# Mutational analysis of a nanobody against a Desulfovibrionaceae DNA-binding protein

The starting design is a 116-residue nanobody that rests its CDR2, CDR3 and neighbouring framework against helices and loops of a DNA-binding protein from Desulfovibrionaceae. All structures and binding outcomes here are computed, not measured.

Target: MNKVDWERPLNEDEKEFKAMVTDHLPAIVCRTEIAKLTGGWLTLNTIKKDDSNGTGPRKRFTSGRKVLYRRDDLIEYGIRRFGLVEIKGIAA

Starting design: QVQLQESGGGLVQAGGSLRLSCAASGNISSILMYGWYRQAPGKEREFVAGIAGRYGIYADSVKGRFTISRDNAKNTVYLQMNSLKPEDTAVYYCAAFQTFFADIYWGQGTQVTVSS

A model of the two together, with the target as the first chain:
């Protein structure tokens, strides 16, 4: 489906959103806990499919049978995969 | 304590539109994010859209058709649903989060039914 372009730098809004959510996730996230930890924004089925297609998070790791992601890679994957939409007319 | 009241659900033909509203009251200054979720019969509740600050995020299945927004003066969050499909049929729930993705308050839900 959509290919994540890791060569494209995050824009300023994407960096701001990443900064907003970073401290609310563990530094290391297990694949099976993604939906719980992201409120369903990111799901196991989508990330497994994207990993299989080479379009998932930038890096993944294994520990035994667990698949793990650094939170920064996971957040950036979410932003690049699904996009952010600026809601115009809302005061900051 | 936060109370959420959804409205705007109903029956609509495929291709049609509905706008859901979620009025928030109580100790709402502590809320960091609002979201819309949906649950179809026999399925788990799934994320639809979220609003945090000035940013919206969407599930892949609704992006381009649904728009989340809010009116701070009314403490109300909206979900504009266009190009509705039968698979959008579900009970839609408003959620308010005291942390990103956690410490959730839920509304009672509003039924959306999309007929072919």
């Amino acid at each position: 489906m959509n290919k994540v372009d890791w060569e494209r730098p995050l824009n300023e809004d994407e960096k701001e959103f990443k900064a907003m959510v970073t401290d609310h996730l563990p530094a290391i996230v297990c694949r099976t806990e993604i939906a719980k930890l992201t409120g369903g924004w990111l799901t196991l089925n989508t990330i497994k499919k994207d990993d299989s297609n080479g379009t998932g998070p930038r890096k993944r790791f294994t520990s035994g049978r667990k698949v793990l992601y650094r939170r920064d890679d996971l957040i950036e994957y979410g932003i690049r995969r699904f996009g952010l939409v600026e809601i115009k007319g809302i005061a900051a | 304590q936060v109370q959420l009241q959804e409205s705007g659900g109903g029956l609509v033909q495929a291709g049609g539109s509905l706008r859901l509203s979620c009025a928030a009251s109580g100790n709402i200054s502590s809320i960091l994010m609002y979201g819309w979720y949906r649950q179809a019969p026999g399925k788990e509740r799934e994320f639809v859209a979220g609003i945090a600050g000035r940013y919206g995020i969407y599930a892949d299945s609704v992006k381009g058709r649904f728009t989340i927004s809010r009116d701070n003066a009314k403490n109300t969050v909206y979900l504009q649903m266009n190009s509705l499909k039968p698979e959008d049929t579900a009970v839609y729930y408003c959620a308010a989060f005291q942390t990103f993705f956690a410490d959730i308050y839920w509304g009672q839900g509003t039924q959306v039914t999309v007929s072919s």

Numbering is sequential along each chain, not by an antibody scheme. Target residues are labelled as such, and all others are the binder's.

In CDR2, Arg54 forms salt bridges with target Asp13, Glu16 and Glu86, while Tyr55 lies against the helix bearing the first two. The backbones of Arg54 and Gly56 pair with target Ile87 and Val85. In CDR3, Phe100 meets target Met20, Val21 and His24, and Phe101 meets target Thr38, Gly39 and Trp41. Each step mutates the parent sequence, meaning the best design so far.

## 1. Tyr55→Phe + Ala102→Thr

This variant is predicted to engage the target more strongly than the starting design, and becomes the parent sequence. Phe55 gives up hydrogen bonds to target Asp13 and Glu16, but keeps the ring's packing and adds target Leu84. Position 102 makes no lasting contact either way. A more hydrophobic ring may suit the site, although neither mutation is tested alone.

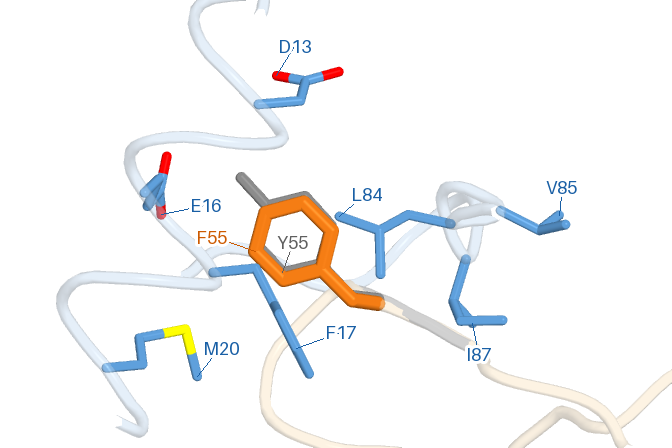
Tyr55→Phe near target Asp13, Glu16, Phe17, Met20 and Leu84, with the old side chain gray, the new one orange and target residues blue. Each close-up shows one of several predicted models, with close polar atoms joined by dashes; the text counts only contacts that most of the models share.

## 2. Phe55→Ser + Phe101→Asn

With these mutations, the binder is expected to bind far worse. Ser55 retains only target Leu84, Asn101 merely grazes target His24, and Arg54 loses its salt bridges to target Asp13 and Glu16. Small polar groups probably cannot replace the surface buried by the two rings.

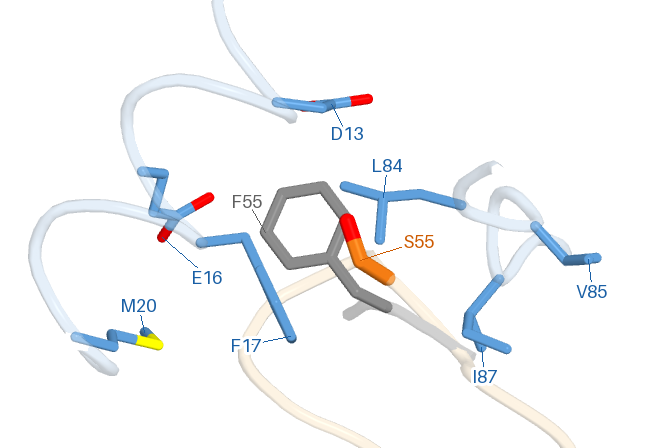
Phe55→Ser beside target Asp13, Glu16, Phe17, Met20 and Leu84.

## 3. Gly56→Ala + Phe101→Leu

The model suggests that this pair leaves affinity lower than before. Ala56 keeps the backbone hydrogen bond and adds contact with target Ile87. Leu101, however, leaves target Thr38, Gly39 and Trp41 for target His24 and Leu37, a shift that may outweigh the added packing.

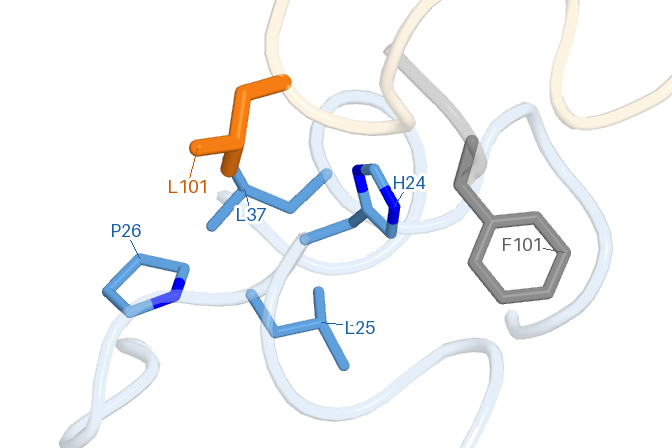
Phe101→Leu near target His24 and Leu37, with the old binder overlaid on the new pose.

## 4. Leu32→Met + Arg54→Tyr

Modelling suggests that the binder loses affinity upon these mutations. Position 32, in CDR1, still only brushes target His24. Tyr54 preserves the backbone pairing and reaches target Ile90, but a neutral ring cannot form the salt bridges, whose loss is the likelier cause.

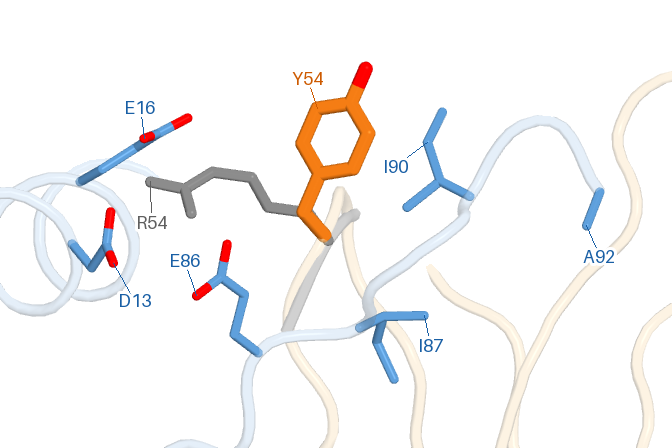
Arg54→Tyr among target Asp13, Glu16, Glu86, Ile87 and Ile90.

## 5. Leu32→Phe

The modelled interface after Leu32→Phe is plausibly about as stable as before. The larger ring settles against target Met20 and His24, while Phe100 trades target Met20 for target Leu25 and Trp41. Packing seems to be redistributed without net benefit, and the parent sequence keeps Leu32.

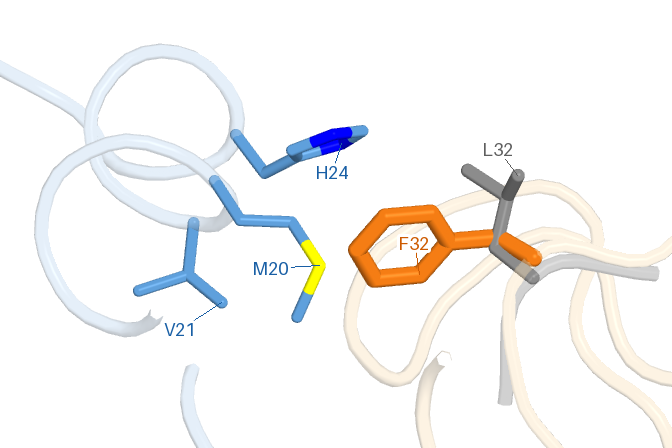
Leu32→Phe beside target Met20, Val21 and His24.

## 6. Ile57→Val + Phe101→Val

With both valines in place, predicted binding is poorer. Val57 holds target Trp41 but no longer reaches target Phe17. Val101 only skims target Lys36 and Leu37, and Phe100 loses target Met20 and Val21. Either shortened side chain could leave hydrophobic surface uncovered.

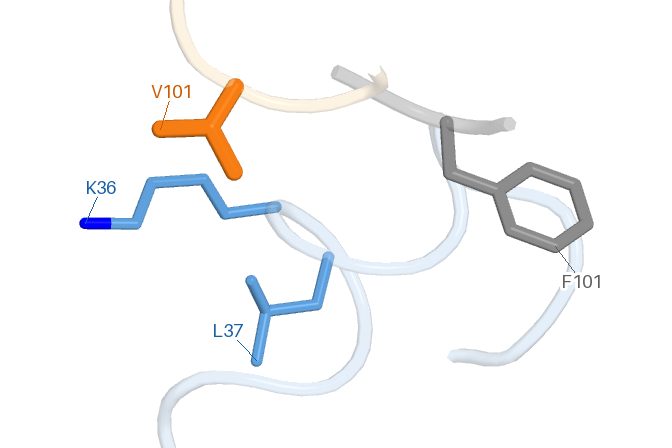
Phe101→Val near target Lys36 and Leu37, with the old binder overlaid on the new pose.

## 7. Phe100→Leu + Phe101→Gly

This variant is computed to engage the target less strongly than the parent sequence. Leu100 makes only glancing contact with target Asp23, and Gly101 has no stable partner. Removing both rings appears to strip this part of CDR3 of its hydrophobic hold.

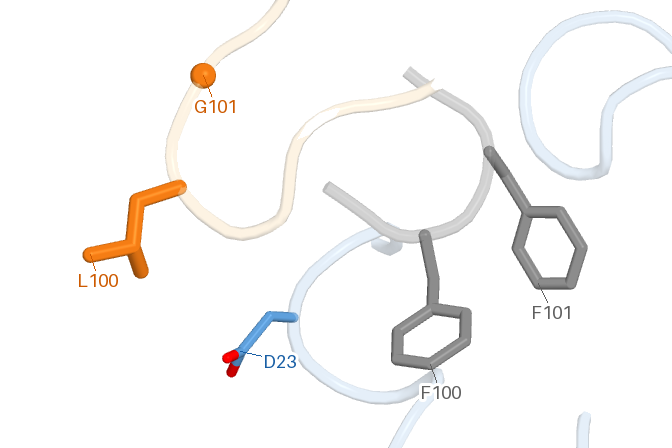
Phe100→Leu + Phe101→Gly near target Asp23, with the old binder overlaid on the new pose.

## 8. Phe100→Gly

If Phe100→Gly is made alone, the binder is predicted to bind worse. A backbone hydrogen bond to target His24 replaces the ring's packing. Phe101 also loses target Gly39 and Trp41, although Phe97 picks up the former, so the cost may include rearrangement of the loop.

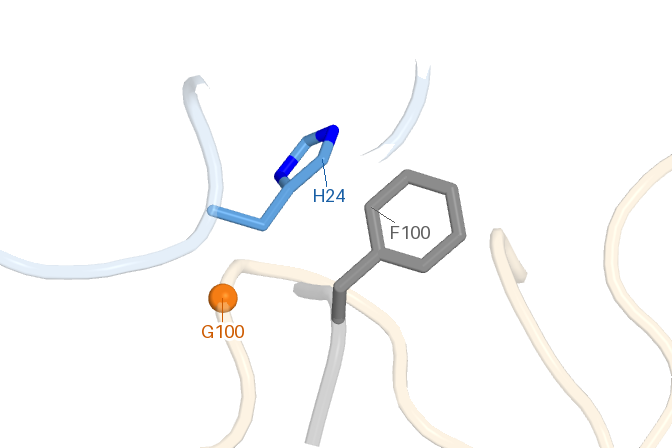
Phe100→Gly beside target His24, with the old binder overlaid on the new pose.

## 9. Phe55→Leu

The model suggests that Phe55→Leu lowers affinity. Leucine still touches target Asp13 and Phe17, but not target Glu16, Met20 or Leu84. Hydrophobicity alone seems insufficient where a broad ring spans the gap between helix and loop.

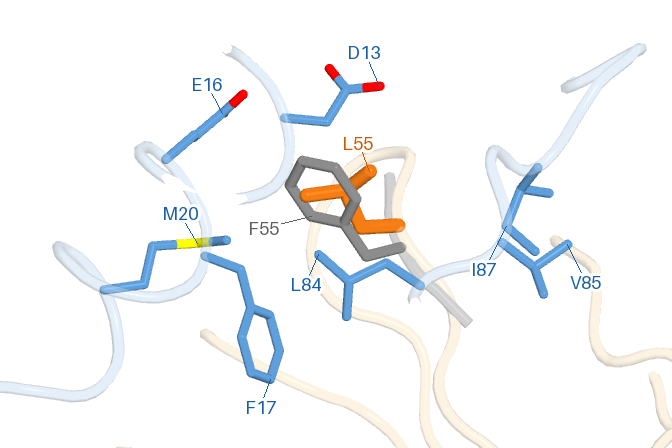
Phe55→Leu among target Asp13, Glu16, Phe17, Met20 and Leu84.

## 10. Arg54→His

Modelling indicates that the binder loses affinity upon Arg54→His. The backbone bond to target Ile87 survives, but the salt bridges disappear. Histidine is shorter and mostly uncharged at neutral pH, which likely makes it a poor partner for the acidic cluster.

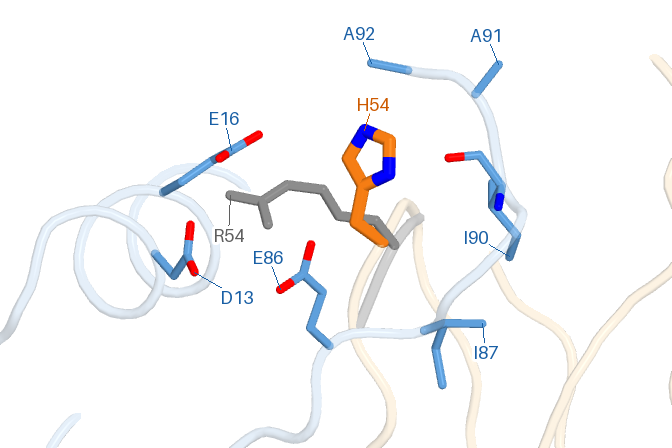
Arg54→His among target Asp13, Glu16, Glu86 and Ile87.

## 11. Ala52→Ile

The computed interface after Ala52→Ile is plausibly more stable, and the mutation joins the parent sequence. Alanine scarcely reaches target Phe17 and Met20, whereas isoleucine nestles against target Phe17 and Val21, probably filling hydrophobic space. Other contacts adjust too: Leu32 gains target His24, Phe100 exchanges target Met20 for Leu25, and Phe101 exchanges target Trp41 for Leu37.

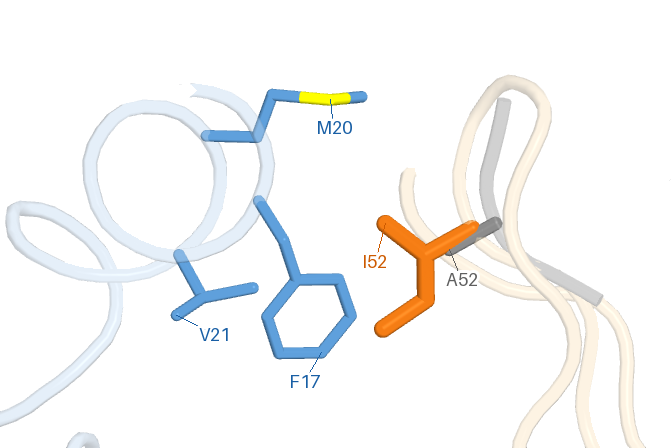
Ala52→Ile beside target Phe17, Met20 and Val21.

## 12. Arg54→Glu

The Arg54→Glu variant is predicted to engage the target less strongly than the parent sequence. Only the backbone bond to target Ile87 remains. Reversing the charge removes the salt bridges and may add repulsion from the target's carboxylates.

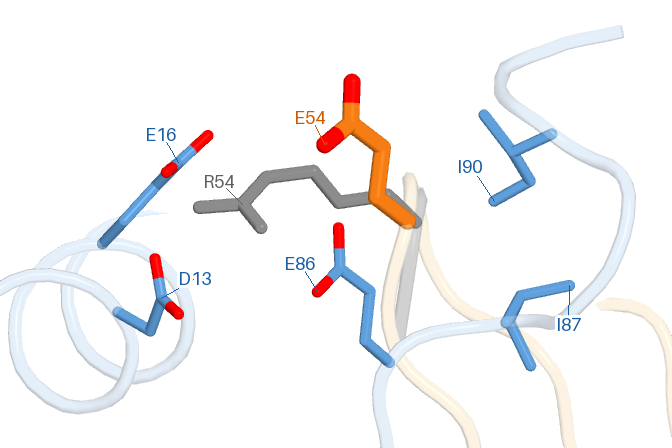
Arg54→Glu among target Asp13, Glu16, Glu86 and Ile87.

## 13. Thr99→Tyr + Phe100→Gly

With these mutations, the binder is expected to bind better, and both are carried forward. Thr99 hardly meets target His24, whereas Tyr99 makes a backbone hydrogen bond to it. Gly100 surrenders packing against target Val21, Leu25 and Thr38, but Phe101 covers these residues in the resulting design.

Phe100→Gly alone is unfavourable in step 8, so its effect appears to depend on context. Tyr99, the inherited Ile52, or both may let the loop settle differently.

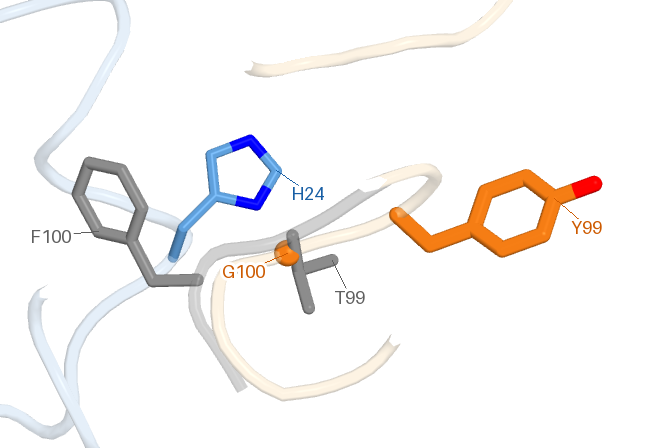
Thr99→Tyr + Phe100→Gly beside target His24, with the old binder overlaid on the new pose.

## 14. Arg54→Asn + Tyr99→Trp

The model suggests that this pair leaves affinity lower than before. Asn54 lacks the salt bridges, Trp99 loses the hydrogen bond to target His24, and Phe101 slips off target Leu25. Both mutations may contribute.

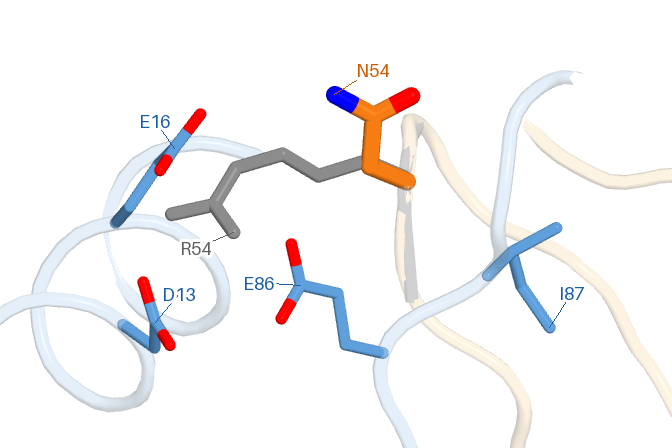
Arg54→Asn among target Asp13, Glu16, Glu86 and Ile87.

## 15. Gly100→Ser

Modelling suggests that the binder roughly retains its affinity upon Gly100→Ser. Serine, like glycine, only brushes target His24, and a contact gained between Arg70 and target Ile90 brings no evident advantage. The position seems to tolerate either small residue, and Gly100 stays.

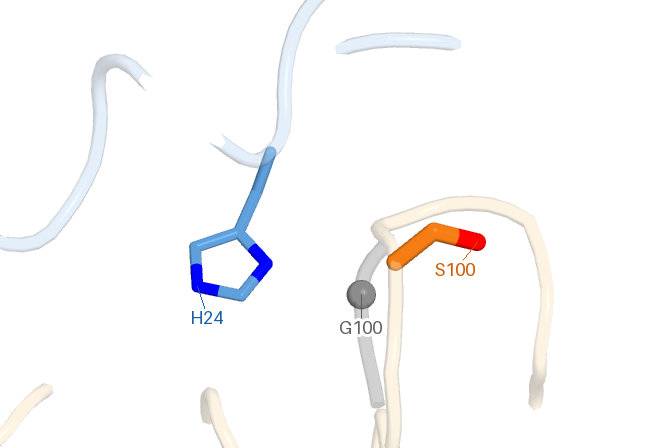
Gly100→Ser beside target His24.

## 16. Phe101→Leu

The modelled interface after Phe101→Leu is plausibly less stable. Phenylalanine spans target Val21, His24, Leu25, Leu37 and Thr38, of which leucine keeps only the last. Ile52 also loses target Val21. This isolated mutation supports the inference from earlier pairs that the ring matters.

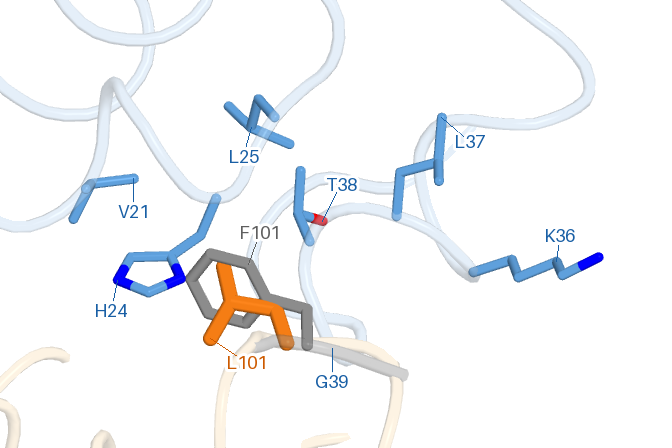
Phe101→Leu among target Val21, His24, Leu25, Leu37 and Thr38.

## 17. Ile52→Val

If Ile52→Val is made, predicted binding is comparable. Valine loses target Val21 but holds target Phe17 and Met20, so a smaller branched side chain appears sufficient. The parent sequence keeps Ile52.

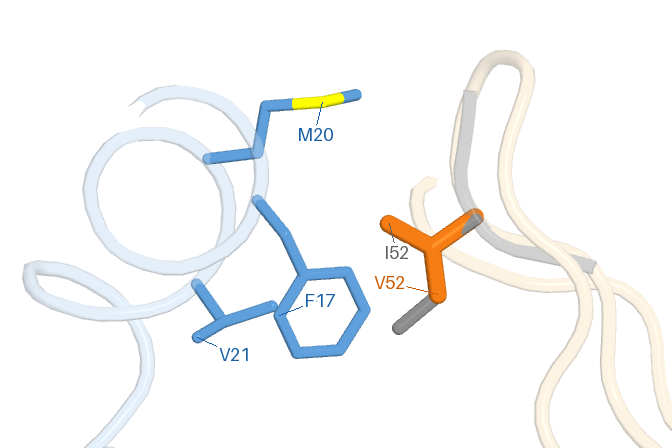
Ile52→Val beside target Phe17, Met20 and Val21.

## Final design and target preferences

The best design emerges from step 13 and is predicted to bind far better than the start. It carries Ala52→Ile + Tyr55→Phe + Thr99→Tyr + Phe100→Gly + Ala102→Thr.

Final design: QVQLQESGGGLVQAGGSLRLSCAASGNISSILMYGWYRQAPGKEREFVAGIIGRFGIYADSVKGRFTISRDNAKNTVYLQMNSLKPEDTAVYYCAAFQYGFTDIYWGQGTQVTVSS

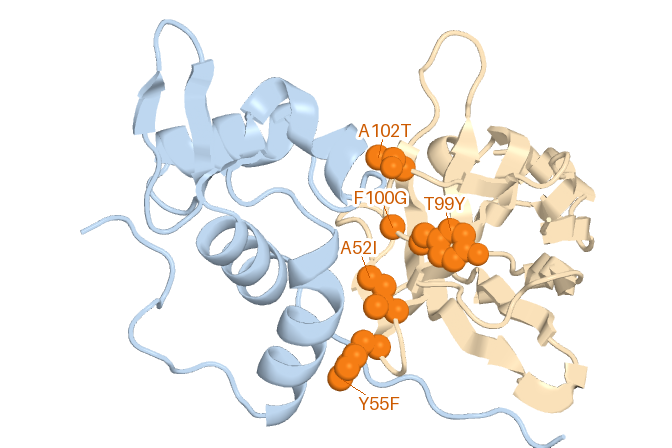
The final complex, with the target pale blue, the binder pale orange and side chains that differ from the start as orange spheres.

The predictions favour a long, positively charged side chain at position 54, where arginine bridges target Asp13, Glu16 and Glu86. They also favour phenylalanine at 55 and 101 and a branched hydrophobic residue, isoleucine or valine, at 52. Together these cover the target's nonpolar patch around Phe17, Met20, Val21 and Leu25. Position 100 can be glycine or serine when Ile52 and Tyr99 are present.

The favoured design also preserves CDR2's backbone pairing with target Val85 and Ile87, and Ile57's packing against target Phe17 and Trp41. Its framework contacts, untested by mutation, include Tyr37 and Phe47 on the target's Gly39–Trp41 loop and a salt bridge from Asp60 to target Arg81. The predictions argue against neutral or acidic residues at 54, smaller non-aromatic residues at 55 or 101, and removing the ring at 100 without supporting mutations.